The surface this nanobody covers combines a short strand with neighbouring helices, and it mixes hydrophobic side chains with charged ones. It belongs to a RelE/ParE family toxin of a type II toxin-antitoxin system from the DPANN group. All structures here are computed, and every effect on binding comes from calculation, with no experiment behind it.

Target sequence: MVYAVFATENLKKELSKLSQQTQTKITKIFLQLKENPYVGDSLKYKFFREKRIKEKRLYYLIYENLSAVLVVAIGGKKTQQKTINHIIYYLSEYKKYMENLFKK

Starting nanobody: QVQLVESGGGLVQVGGSLRLSCVVSGSVSSFIWMGWYRQAPGKRREMVADILNNVPLYYAGSVKGRFTISRDNAKKTSYLQMNNVKPEDTGVYYCRLEYSGSYWGQGTQVTVSS

Modelled complex:
Amino acid sequence: MVYAVFATENLKKELSKLSQQTQTKITKIFLQLKENPYVGDSLKYKFFREKRIKEKRLYYLIYENLSAVLVVAIGGKKTQQKTINHIIYYLSEYKKYMENLFKK
Amino acid sequence: QVQLVESGGGLVQVGGSLRLSCVVSGSVSSFIWMGWYRQAPGKRREMVADILNNVPLYYAGSVKGRFTISRDNAKKTSYLQMNNVKPEDTGVYYCRLEYSGSYWGQGTQVTVSS
């Protein structure tokens, strides 16, 4: 029902440098993802989604077996395809990271 | 310059409660990423709880339902309320702030005794 929402360490650093106004919008999106991570637009995979914030996009992965979401990147429209390709390339590493966070 | 000071640690009996505080000094925005981590002797530092602005985002499975992260923006303070503590909660507790870089406190010791 309620999902845990994580962000990668690099993304946290990027988000902390953004304007206060943008950070407020990002906070609202994280709240939405906690309740329903499927609110974003599906990309190549059902578990791989994006959520728009003005000219920027937040990219995230849904781990249904963990009831969790990992937010992995933020970027503009011009870099969208490059960002998508990068995330897909590192899917197994993101999965390892999430499994380690939930390690008993 | 940004500095973090934890307080509220100490000795607590199994099943008891303790409230940790982390005061942030320096210029910070109202939107900040804060977390609480802990490290037991001989173990890696682990994330206990994470909060973005006033929204708790994460609790470790071992503390879920027992610990609550919160913050008071006016006081620039984050809190970790620890209820029903267990021996495995023993360790040094660190607060972390993500604000144009990562900042850590020096830590506060929590010791759970039977």

Residues are numbered sequentially along each chain, without an antibody numbering scheme. Initially, the binder's CDR1 loop meets the target's helices, CDR2 runs beside its strand, and CDR3 reaches target E9, K12 and S16. Every change is made in the binder, and each design is compared with the parent sequence, meaning the best so far.

Problem. Tighter or looser binding after P56Y, in CDR2?

Solution. Looser, by prediction. Binder P56 makes a backbone hydrogen bond to target K34, but with tyrosine there the complex cannot be modelled reliably. Proline restricts the backbone, so it may hold this loop in a useful shape.

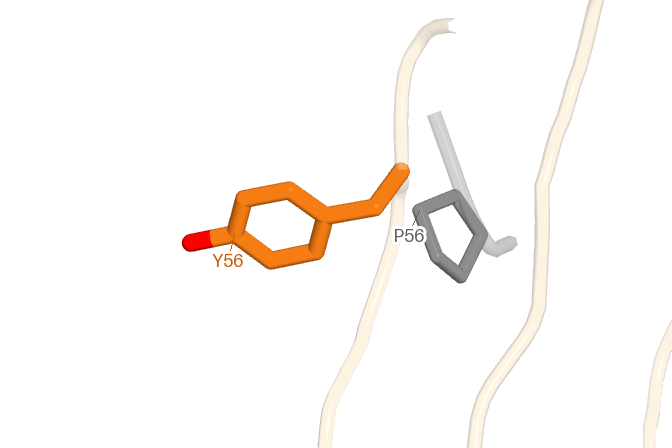
P56Y, with no target residue near enough to draw; close-ups show the old side chain in gray, the new in orange and target residues in blue. Each close-up shows one of several predicted models, with close polar atoms joined by dashes; the text goes by what most predictions agree on, which may be fewer bonds.

Problem. If the parent sequence acquires L57P in CDR2, which way would binding move?

Solution. Sharply downward, the model predicts. Binder L57 lies against target V5 and F30, and its backbone hydrogen-bonds to that of V5. The variant has no trustworthy placement. Proline lacks an amide hydrogen and fits poorly into paired strands, so it probably disrupts both the pairing and the hydrophobic contact.

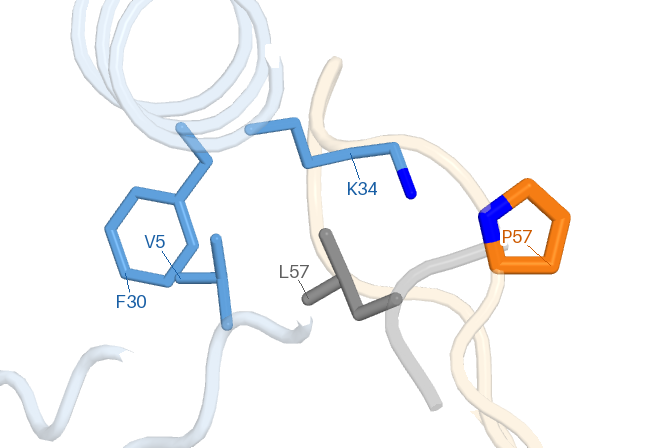
L57P laid onto the earlier design's pose, with target V5, F30 and K34.

Problem. Verdict on I32V, in CDR1?

Solution. Predicted to be beneficial. Neither isoleucine nor valine touches the target consistently, so the contacts do not explain the gain. A slightly smaller side chain might let the loop settle better. I32V joins the parent sequence.

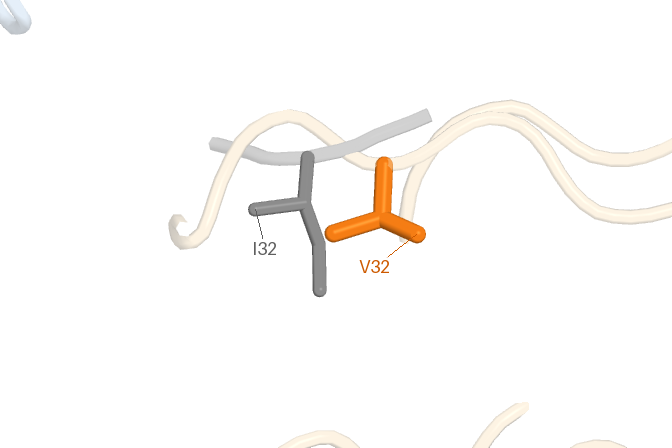
I32V, with no target residue near enough to draw.

Problem. Would a variant with F31I in CDR1 outcompete the parent sequence for the target?

Solution. No, it is expected to lose. Binder F31 rests on target L15, Q23 and I26, all in helices. With isoleucine, the binding arrangement becomes uncertain. A shorter side chain that branches near the backbone may be unable to cover the same area as the flat ring.

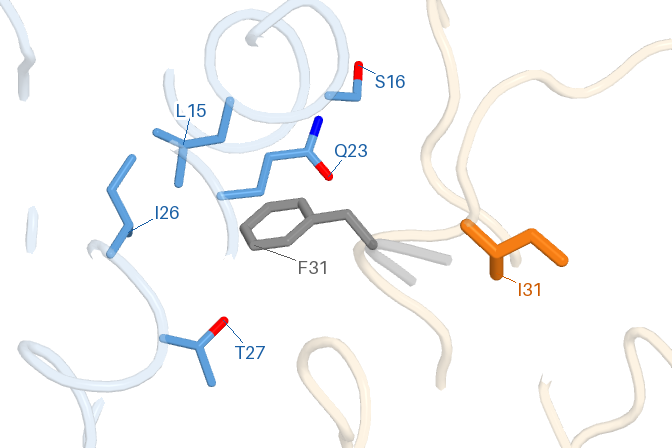
F31I beside target L15, S16, Q23, I26 and T27.

Problem. Does binding survive F31L intact?

Solution. No, predicted binding weakens. Leucine branches farther out than isoleucine, yet it too yields no dependable model. Taken together, the two designs suggest that the patch around target L15, Q23 and I26 needs phenylalanine's size or shape as well as its hydrophobicity.

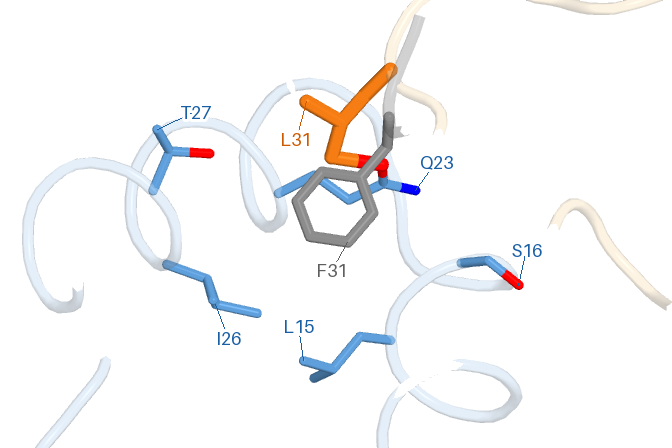
F31L beside target L15, S16, Q23, I26 and T27.

Problem. Sort F31L combined with L57Q into a bin: stronger binder, weaker binder or no change.

Solution. A much weaker binder, as computed. Both changes replace side chains that touch the target, and no convincing pose emerges. F31L alone costs less, which suggests that L57Q adds harm. Glutamine can still pair through its backbone, but its polar tip is presumably a poor partner for target V5 and F30.

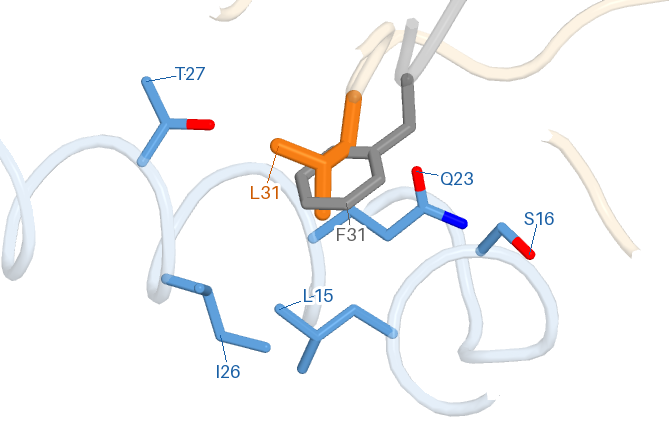
The F31L change of this pair, beside target L15, S16, Q23, I26 and T27.

Problem. Does Y58G, in CDR2, tighten or loosen binding?

Solution. It tightens predicted binding greatly. Binder Y58 leans on target A4, F6 and F102, whereas glycine only grazes A4 and F6. Elsewhere, however, binder W33 gains contact with target L15, and the framework residue Y37 forms hydrogen bonds to target E9 and K12. The bulky ring may have been keeping the nanobody from seating fully, so a side chain with many contacts can still be a liability. Y58G is carried forward.

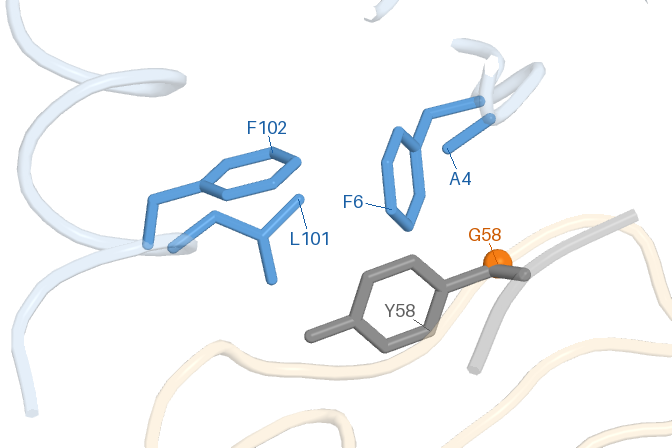
Y58G beside target A4, F6, L101 and F102.

Problem. Suppose the parent sequence now takes P56L. In which direction would binding go?

Solution. Far downward, according to the model. The backbone hydrogen bond to target K34 persists, but the surroundings shift. Binder F31 loses target Q23 and binder V55 loses K34. New contacts, including binder V32 with Q23 and a hydrogen bond from binder N53 to target T27, evidently do not compensate. As with tyrosine, the loss of proline's rigidity is a plausible cause.

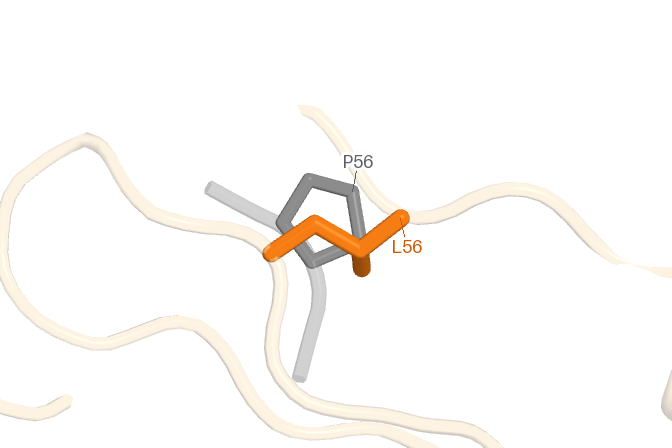
P56L, with no target residue near enough to draw.

Problem. What is the verdict on S100I, in CDR3?

Solution. Detrimental, in the prediction. Either residue makes a backbone hydrogen bond to target S16. Binder E98 moves away from the like charge of target E9 and touches K13, which looks helpful, but binder V55 loses target K34. The contacts give no clear explanation, though isoleucine may be too bulky for this polar spot.

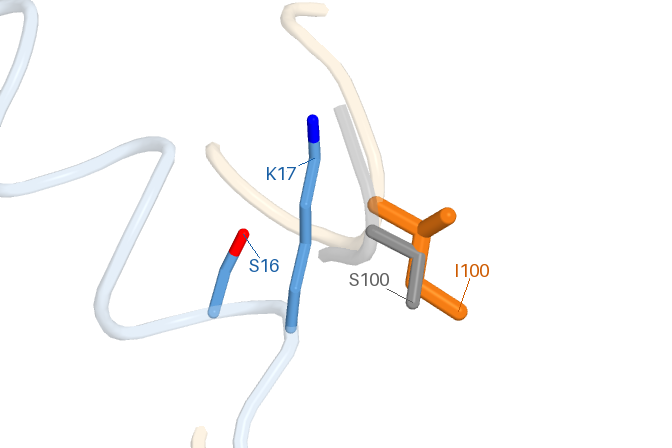
S100I beside target S16 and K17.

Problem. Would a variant with Y59N in CDR2 win the target from the parent sequence?

Solution. No, the model expects it to lose. Both side chains merely brush target F6. The backbone bond to target V5 passes from binder L57 to G58, and binder V55 loses target K34, although binder N53 gains a hydrogen bond to target T27. The cost seems indirect, perhaps arising from a shift in CDR2.

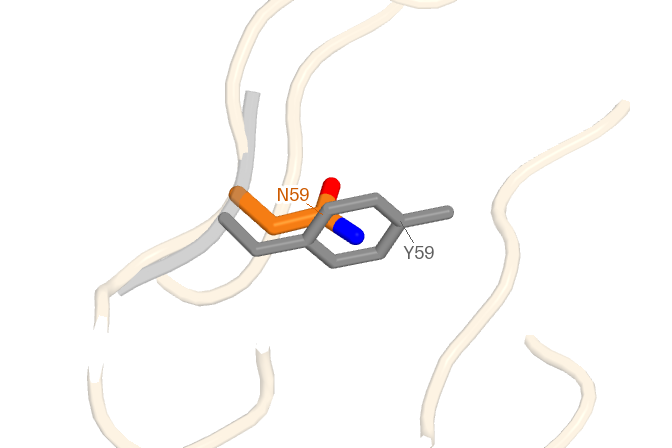
Y59N, with no target residue near enough to draw.

Problem. Does binding come through Y99S and S100G, both in CDR3, intact?

Solution. Yes, and it is predicted to improve. Binder position 99 skims target S16 before and after, while G100 now hydrogen-bonds to S16 backbone to backbone. Binder E98 leaves target E9 and meets K13, but that also happens with S100I, so it cannot be the whole explanation. Smaller residues may let the loop fit the helix more closely. Neither change is tested alone, and both enter the parent sequence.

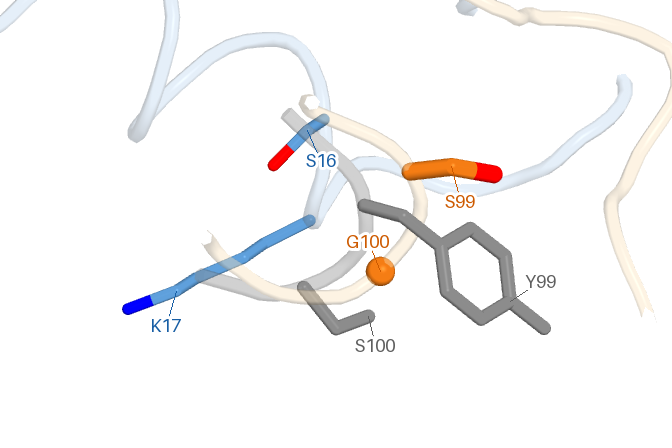
Y99S and S100G beside target S16 and K17.

Problem. Stronger binder, weaker binder or no change: where does P56A with S99G belong?

Solution. Among the weaker binders, by computation. Binder A56 keeps the backbone bond to target K34, and G99 remains marginal to target S16. Farther off, binder Y37 loses its packing against target E9 and its hydrogen bond to K12, and binder L52 loses target T27. Both changes free up the backbone, which could loosen the fit. The result agrees with the other replacements of P56, though it cannot be assigned to either change.

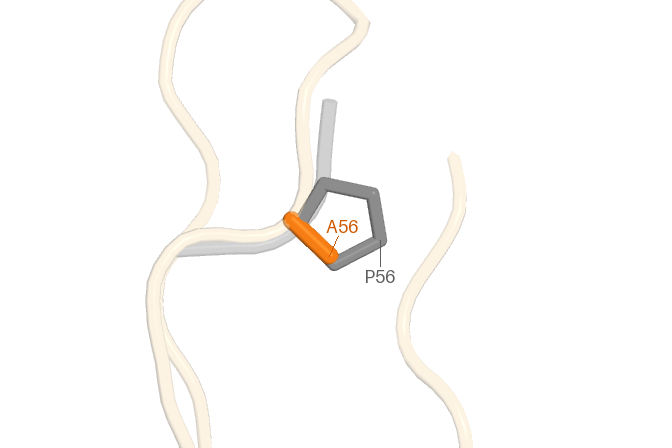
The P56A change of this pair, with no target residue near enough to draw.

Problem. Tighter or looser after L52N in CDR2 together with S99D in CDR3?

Solution. Much looser, the prediction says. Binder L52 nestles against target T27 and F30. Asparagine still touches F30 and hydrogen-bonds to T27, while D99 hardly reaches target S16. Yet binder F31 loses target L15, S16 and Q23. A new hydrogen bond apparently cannot pay for that lost packing. The polar residue at 52, the charge at 99 or both could be responsible.

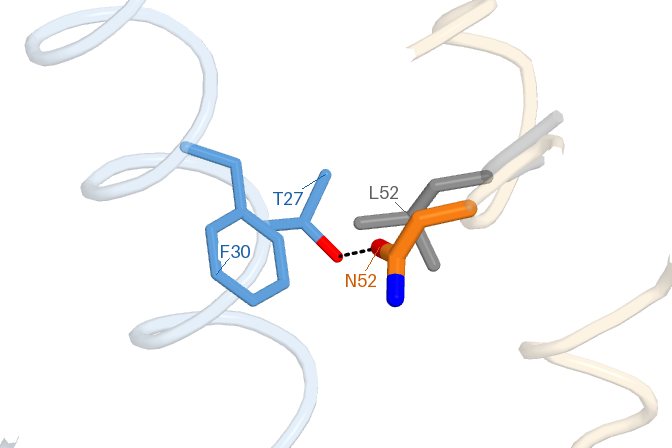
The L52N change of this pair, beside target T27 and F30.

Problem. Were the parent sequence to gain S102N in CDR3, how would binding move?

Solution. Downward, in the model. Asparagine makes fuller contact with target K13 than serine does, but binder Y37 no longer lies against target E9, and binder S62 loses its backbone bond to target K103. The longer side chain may nudge the nanobody out of position.

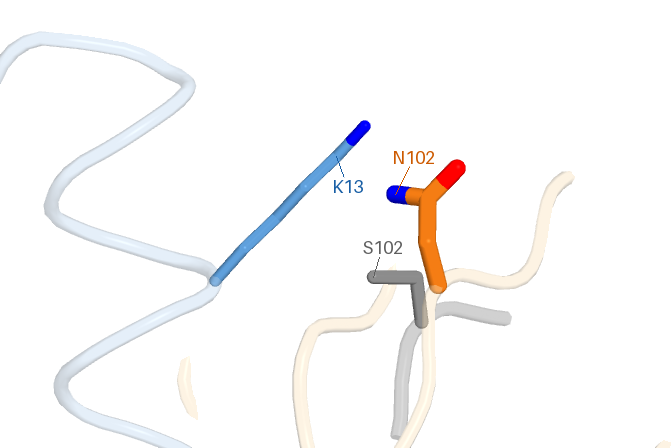
S102N beside target K13.

Problem. And the verdict on G101Y, also in CDR3?

Solution. Predicted to be detrimental. Binder G101 has a faint contact with target S16, and tyrosine finds no stable partner. The contacts say little about the cause, but the loop may rely on a backbone shape that glycine adopts easily.

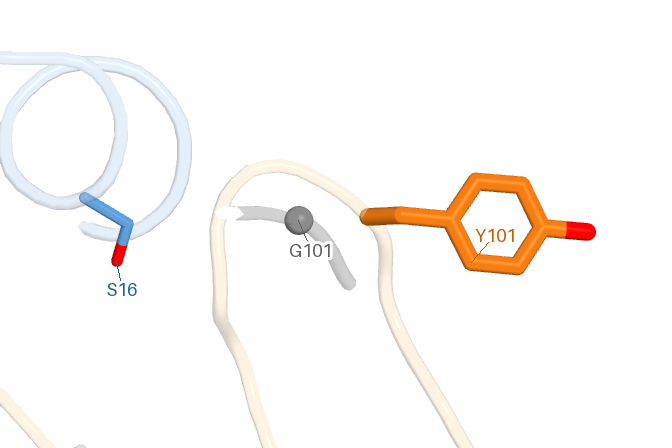
G101Y beside target S16.

Problem. Would a variant with W33Q in CDR1 outcompete the parent sequence?

Solution. No, it is expected to lose by a wide margin. Binder W33 spans target A7, K12, L15 and F30, and without it the model cannot place the nanobody with confidence. The broad ring suits both these hydrophobic residues and the lysine's hydrocarbon stem. Smaller, polar glutamine probably leaves that area poorly filled.

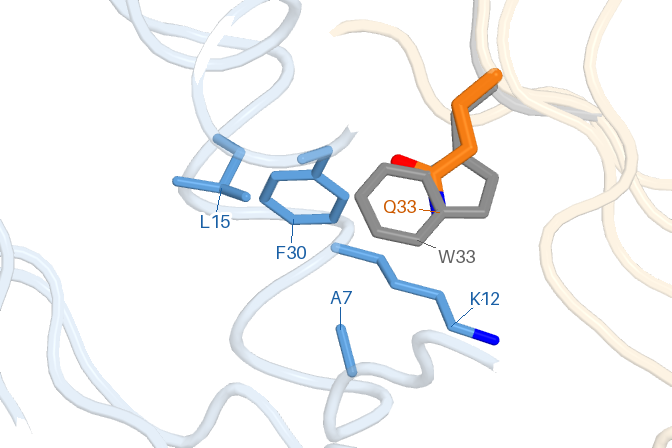
W33Q laid onto the earlier design's pose, with target A7, K12, L15 and F30.

Problem. Does binding survive Y59R, in CDR2?

Solution. Yes, predicted binding stays about the same. Arginine, like tyrosine, only brushes target F6. Binder G58 gains a backbone bond to target V5, while binder S62 loses one to target K103. Since asparagine fares worse here, length may matter more than an aromatic ring. With no clear gain, Y59 stays.

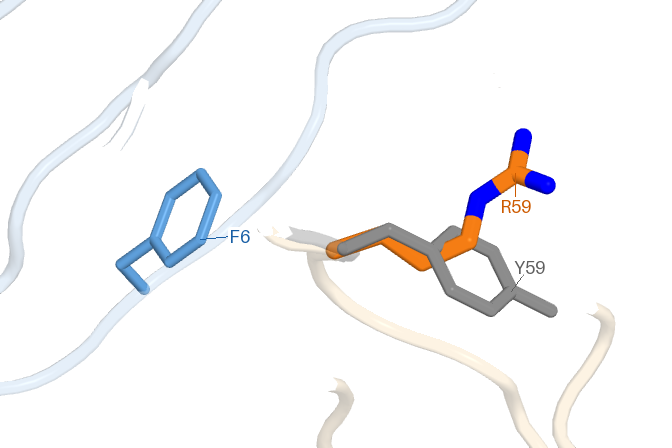
Y59R beside target F6.

The best design overall carries I32V, Y58G, Y99S and S100G. It is predicted to bind far better than the starting nanobody, and its interface is modelled with confidence.

Final sequence: QVQLVESGGGLVQVGGSLRLSCVVSGSVSSFVWMGWYRQAPGKRREMVADILNNVPLGYAGSVKGRFTISRDNAKKTSYLQMNNVKPEDTGVYYCRLESGGSYWGQGTQVTVSS

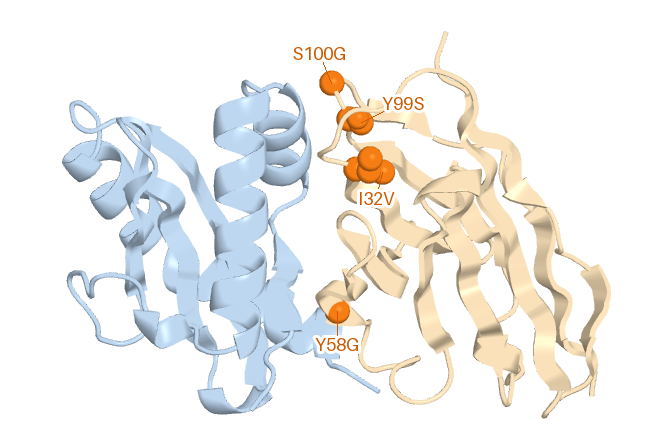
The final complex, with the target in pale blue, the binder in pale orange and side chains that differ from the start as orange spheres.

For this target, the predictions favor large aromatic side chains in CDR1: binder W33 over target A7, K12, L15 and F30, and binder F31 against L15, S16 and Q23. In CDR2 they favor proline at 56 and leucines at 52 and 57 to cover target F30, with L57 also pairing with the backbone of V5. Among the polar contacts, binder D50 forms a salt bridge with target K12, binder R96 forms one with E9, and binder Y37 hydrogen-bonds to both target residues, although none of these three binder positions is varied.

Around that core, the predictions favor small residues: valine at binder position 32, glycine at 58, and serine and glycine at 99 and 100. They argue against replacing the aromatic anchors with smaller side chains, giving up P56, putting proline or glutamine at 57, or adding bulk at binder positions 100 to 102, where CDR3 meets the target's helix.